A lone tryptophan, set in a strand near a glycine-rich loop, marked the site on Oxidation resistance protein 1 from Chromadorea against which a nanobody (VHH) was designed. All structures and changes in binding described here were predicted by computation, and none was observed experimentally.

Target sequence: MSPVLLIIRDTTGNVFGAVASTAIKPQDHYYGTGATTLLWRFEGEYPKRSAVDYRWTGANQFFTNASKECLTFGAGGGHFGLWLDAELNRGRTQRCETFDNEPLTGGESDFFVQDVEAFGFSM

Starting nanobody: QVKLEESGGGLVQAGGSLRLSCAASGSIRHIAVTGWFRQAPGKEREFVADIASYDDNTYYADSVKGRFTIYRDNYKNTVYLQMNSLKPEDTAVYYCNALNSLTGENYWGQGTQVTVSS

Structure prediction before any mutation:
């Protein structure tokens, strides 16, 4: 099992993302584990930034869903924690019950993607 | 565009049962999660239960666990909330919510009143 670190930079300079418990593949269900899956963001300004992470609350198990239409991490309470469209051009982030996260942009719920990077790592 | 229509609310005595319905219409093939929330007078809206469209996974607030059951009928495009062993504390307006995977947006119904008398 190889977790994946997802890093997103939006067009206004925010940096945030998720850790997925395994490779991101289209599936017909939510998958992942609460021990590994999380959301994160940087806050603060140059030259100092701090990482904030949002870990599983235990409220549900809507960790990761990938389909031909979108990629999501976290759901419930009426919102996705992190939602990306299929072409990775834009996204949406709001508080969700899975992670009790703040909007990962630090403010706006909608964002446009400038860069997306994904890194696998061994545990 | 998704439209949600709740029904099934009403007045019931404590210990009784009601079944709420949330019928979805419009661009419904992209609904990822359907859920129920409730709001009592003077309180914030709170989560009650939800169900995933893909695999029937369900989740419940602790206050309703064991008493309420959420389930869906794909033929009718309807999600139900069976509420048993109702208590006066369950009195609230119940709202249906649908989370859309294509747009990342959610949709709310107009609500249905549930009143549980002692």

Numbering was sequential along each chain, not by an antibody scheme. Each trial mutated the incumbent, the best nanobody so far, and was compared with it.

## Trial 1: L99F

L99F enlarged a CDR3 leucine that rested against target G78, H79 and F80. The predicted effect was negative, and leucine stayed. The variant could not be placed reliably, perhaps because a rigid ring fitted poorly against this loop.

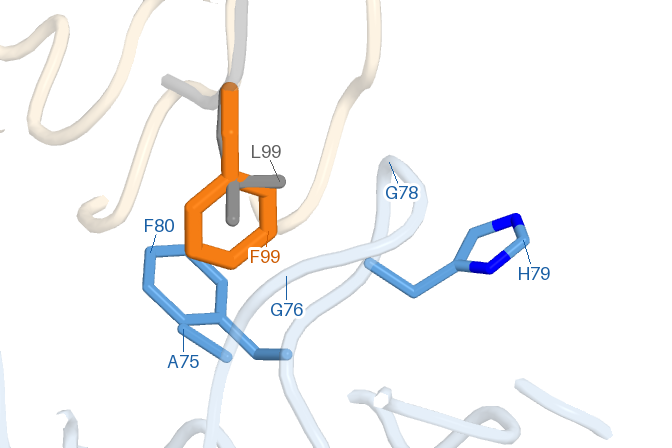
L99F overlaid on the earlier pose, with the old side chain gray, the new one orange and target residues, including G78, H79 and F80, blue. Throughout, dashed lines are the polar contacts of just the one model drawn; the discussion ignores those that don't recur across predictions.

## Trial 2: L102Y

In CDR3, L102Y replaced a leucine that lay against target E69. This mutation had a negative predicted effect and was discarded. No dependable binding geometry emerged, so contacts could not explain the result.

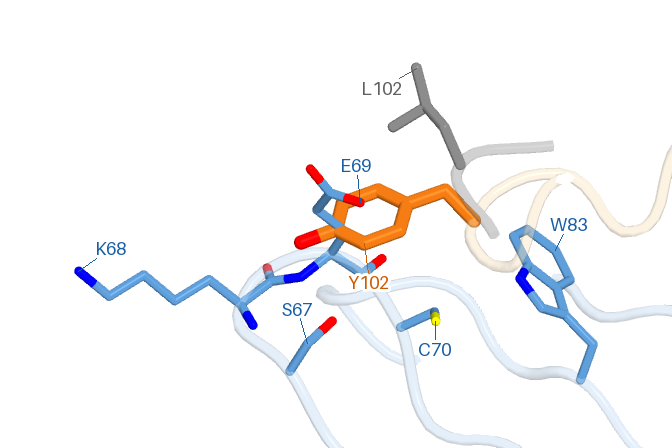
L102Y superimposed on the earlier pose, near target K68, E69 and W83.

## Trial 3: L102R

L102R gave the same neighbor of target E69 a basic side chain. The predicted effect was positive, and the variant became the incumbent. The arginine only grazed target E69, W83 and R90, but its charge plausibly suited the nearby glutamate better than neutral leucine or tyrosine had.

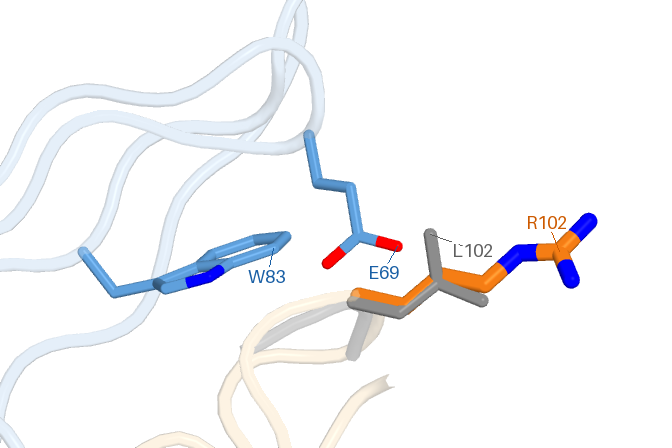
L102R beside target E69 and W83.

## Trial 4: D50N

D50N neutralized a CDR2 aspartate in contact with target F62. Its predicted effect was negative, so aspartate was retained. The variant's placement was uncertain. Since the two side chains are similar in size, charge or hydrogen bonding may have mattered.

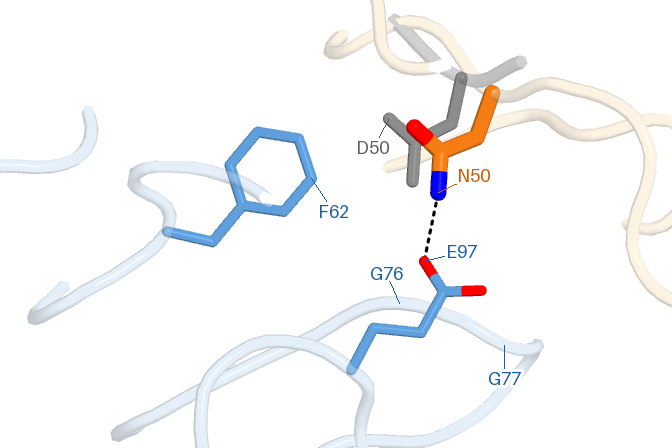
D50N with target F62, G76, G77 and E97.

## Trial 5: N106R

N106R replaced a CDR3 asparagine that was hydrogen-bonded to the backbone of target G78. A strongly negative predicted effect left the incumbent in place. No reliable complex was obtained. The long, charged arginine probably could not reproduce the short amide's bond to the loop.

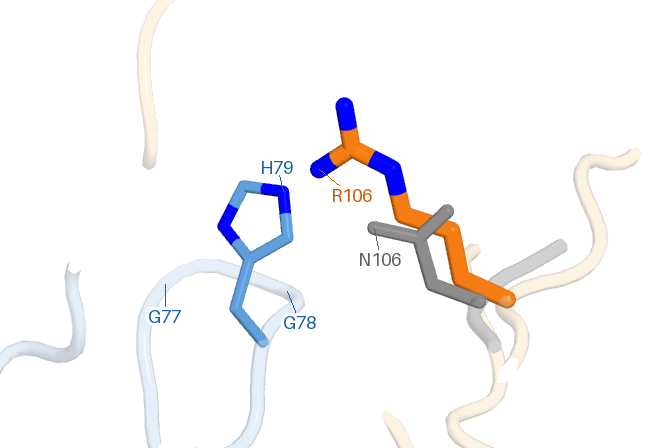
N106R near target G77, G78 and H79.

## Trial 6: V33I

V33I added one carbon to a CDR1 side chain that leaned on target F62. The predicted effect was large and positive, and the mutation was carried forward. Isoleucine still met F62, while binder A32 lost its contact with target F80. Fuller nonpolar packing against the F62 ring was a plausible cause, although no new partner appeared.

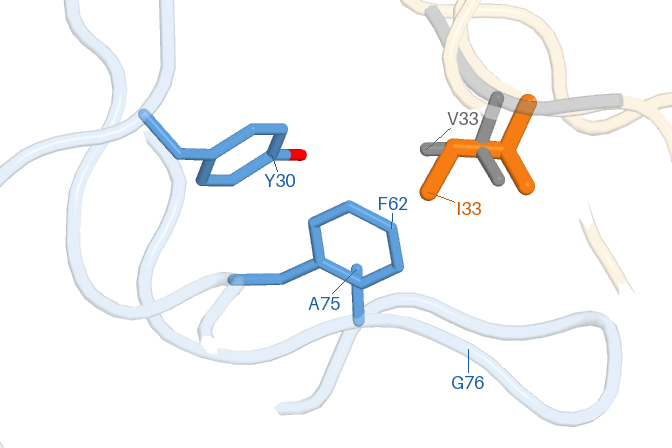
V33I among target Y30, F62, A75 and G76.

## Trial 7: G104D

G104D added an acidic side chain to a CDR3 glycine whose backbone formed a hydrogen bond with target R92. The variant was rejected, its predicted effect being strongly negative. It lacked a trustworthy pose despite the chance of pairing with arginine. The binder loop may have needed glycine's small size or backbone freedom.

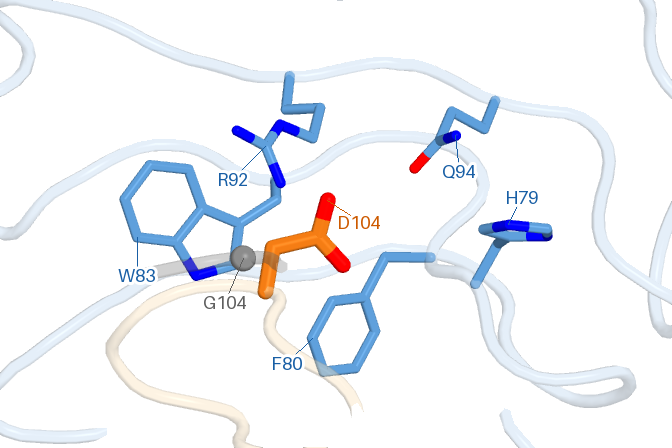
G104D with target H79, F80, W83 and R92.

## Trial 8: I33K

I33K put lysine in place of the CDR1 isoleucine touching target F62. The predicted effect was sharply negative, and isoleucine remained. The binding geometry was unresolved, but burying a charge against an aromatic surface was a likely penalty.

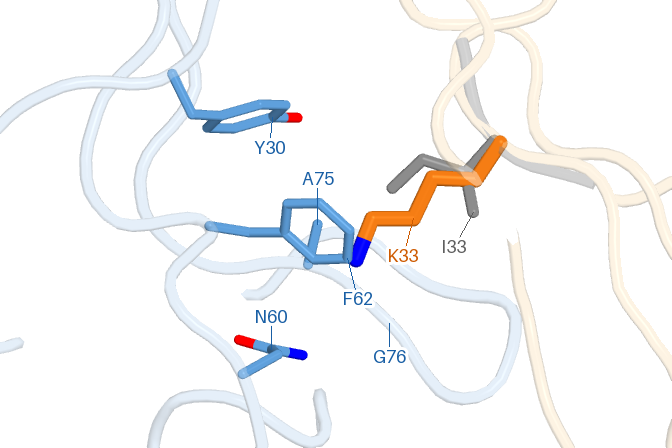
I33K laid onto the earlier pose, near target Y30, N60 and F62.

## Trial 9: N100I

N100I altered a CDR3 asparagine that only brushed target F80. With a positive predicted effect, this variant became the incumbent. Isoleucine made glancing contact with target F80 and W83. A nonpolar residue may have suited these aromatic neighbors, though such faint contacts explained little.

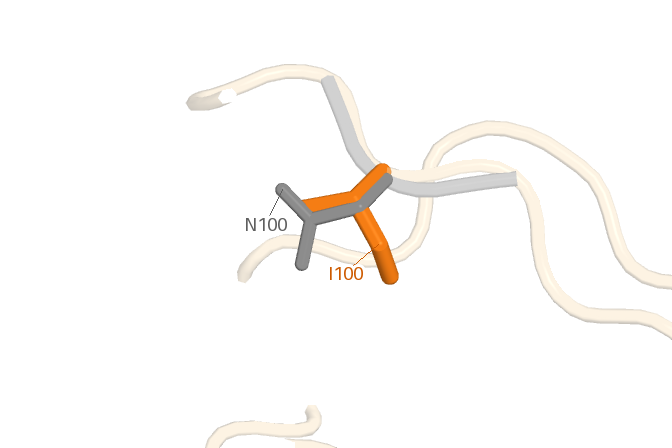
N100I, with no target residue near enough to be drawn.

## Trial 10: L99S

L99S substituted a small polar residue for the CDR3 leucine spanning target G78, H79 and F80. The predicted effect was strongly negative, and the mutation was dropped. Serine reached only F80, while binder N106 gained packing against G78. Lost nonpolar coverage of the loop probably outweighed that gain.

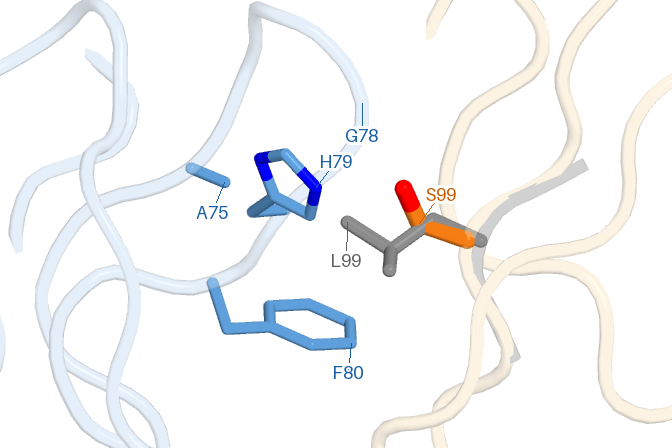
L99S beside target A75, G78, H79 and F80.

## Trial 11: I33V/R102L/T103D

I33V/R102L/T103D combined two reversions with a new CDR3 aspartate. Binder I33 had contacted target F62, R102 had skimmed target E69 and W83, and T103 had lightly touched target W83, R90 and R92. Together the mutations had a large negative predicted effect, and none was kept.

V33 met F62, L102 lay against E69, and D103 retained the threonine's faint contacts. Elsewhere, binder A32 regained target F80, binder E105 formed a salt bridge with target R92, and binder Y59 exchanged target Q61 and F62 for A59. Undoing two favorable mutations could account for the decline, leaving the contribution of T103D unknown.

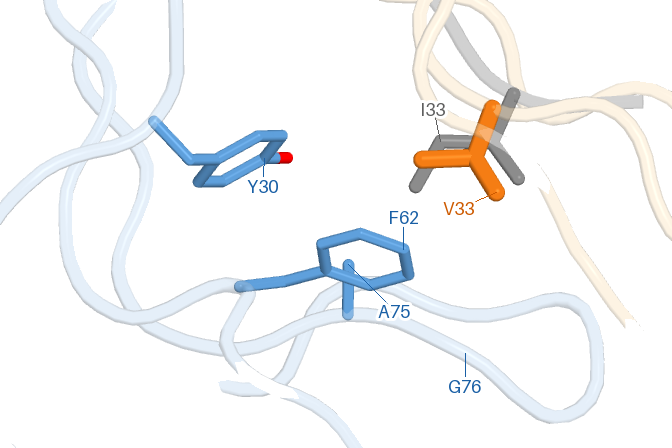
I33V with target Y30, F62, A75 and G76.

## Trial 12: H30S/Y54K/D55G

H30S/Y54K/D55G changed two binder loops. In CDR1, H30 had both packed against and hydrogen-bonded to target E69. In CDR2, Y54 had touched target D28 and H29, and D55 had touched H29. The combined predicted effect was positive, and all three mutations entered the incumbent.

S30 kept a hydrogen bond to E69, K54 lay against D28, and G55 had no persistent target contact. Binder A32, I33 and N57 gained contacts with target F80, Y30 and F62, respectively, whereas binder A52 left F62 and binder S101 lost its hydrogen bond to E69. Adding a base and removing an acid near D28 may have improved charge complementarity, but no single mutation could be credited.

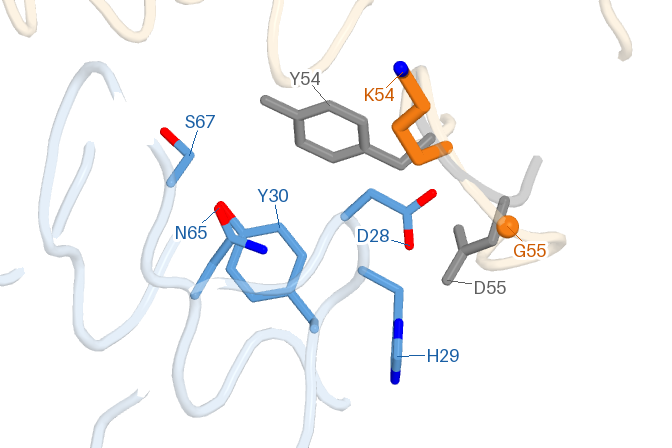
Y54K/D55G near target D28, H29 and Y30.

## Trial 13: A32Y

A32Y placed a bulky ring on the CDR1 alanine adjoining target F80. Alanine was retained, because the predicted effect was strongly negative. Tyrosine contacted target Y30, N65, C70 and F80 and formed hydrogen bonds to target N65 and S67. However, binder S30 lost its bond to target E69, binder N57 left target F62, and binder S101 traded packing against E69 for a hydrogen bond. The ring may have won its contacts by pushing the surrounding interface out of place.

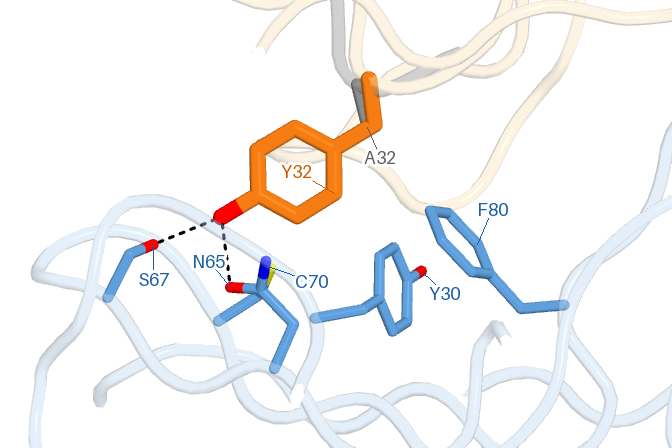
A32Y among target Y30, N65, S67, C70 and F80.

## Trial 14: L99V

L99V shortened the CDR3 leucine lying across target G78, H79 and F80. The predicted effect was negative, and the incumbent stood. Valine kept the same partners, although binder N57 lost contact with target F62. Considered with phenylalanine and serine, this suggested that the loop favored leucine's reach and shape as well as its nonpolar character.

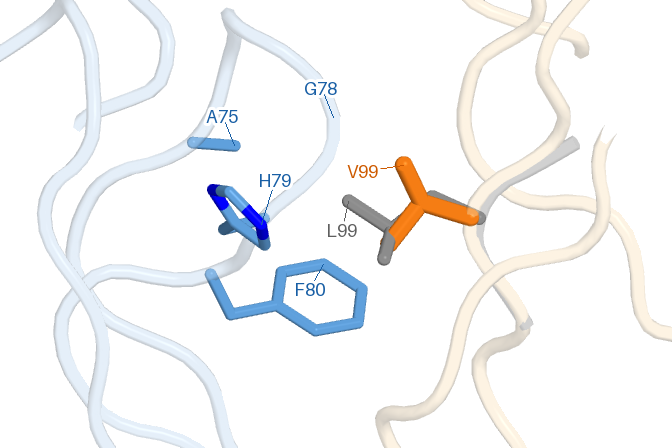
L99V next to target A75, G78, H79 and F80.

## Trial 15: A32V

A32V modestly enlarged the CDR1 alanine touching target F80. The predicted effect was essentially neutral, so the incumbent was unchanged. Valine reached target Y30 as well as F80, binder K54 formed a salt bridge with target D28, and binder S101 switched from packing to hydrogen bonding with target E69. The position apparently had room for valine but gained nothing from it.

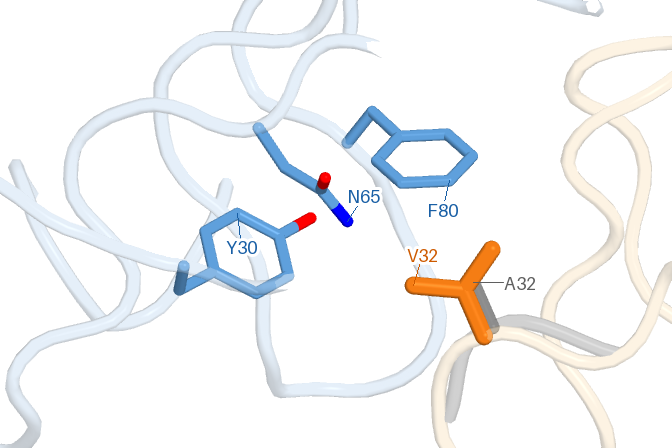
A32V with target Y30, N65 and F80.

## The final design

The best design came from trial 12 and carried H30S/V33I/Y54K/D55G/N100I/L102R. Its predicted binding was far better than that of the starting nanobody, and its interface was modelled with confidence.

Final nanobody: QVKLEESGGGLVQAGGSLRLSCAASGSIRSIAITGWFRQAPGKEREFVADIASKGDNTYYADSVKGRFTIYRDNYKNTVYLQMNSLKPEDTAVYYCNALISRTGENYWGQGTQVTVSS

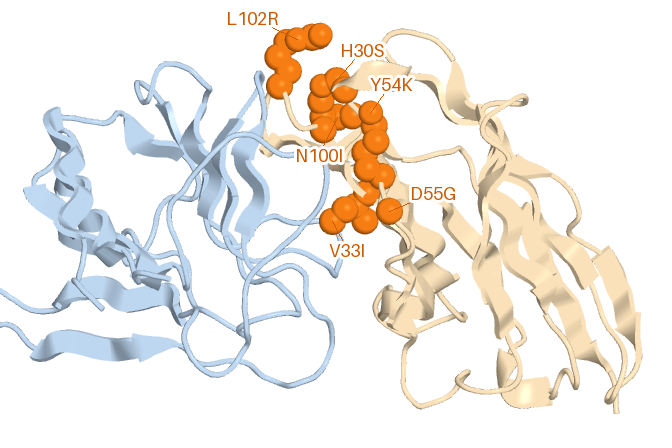
The final complex, with the target pale blue, the binder pale orange and side chains differing from the start as orange spheres.

The predictions favored closely fitted aliphatic side chains against the target's aromatic and glycine-rich loops. Binder I33 lay against target Y30 and F62, and binder L99 covered target G78, H79 and F80. Beside F80, binder position 32 accepted a small residue, alanine or valine, and position 100 did better with isoleucine than asparagine.

Around these contacts, the favored design complemented the target's acids. Binder R102 formed a salt bridge with target E69 in the final model, and binder S30 hydrogen-bonded to the same glutamate. Binder K54 sat against target D28, although S30, K54 and G55 were supported only as a set. Hydrogen bonds also held CDR3, running from the backbones of S101 and G104 to target W83 and R92, respectively, and from N106 to the backbone of target G78.

The binder changes that the predictions disfavored were aromatic rings at positions 32, 99 and 102, shorter side chains at 99, lysine at 33, and the tested replacements of D50, G104 and N106. Overall, they favored side chains of matching size and charge over those that simply touched more of the target.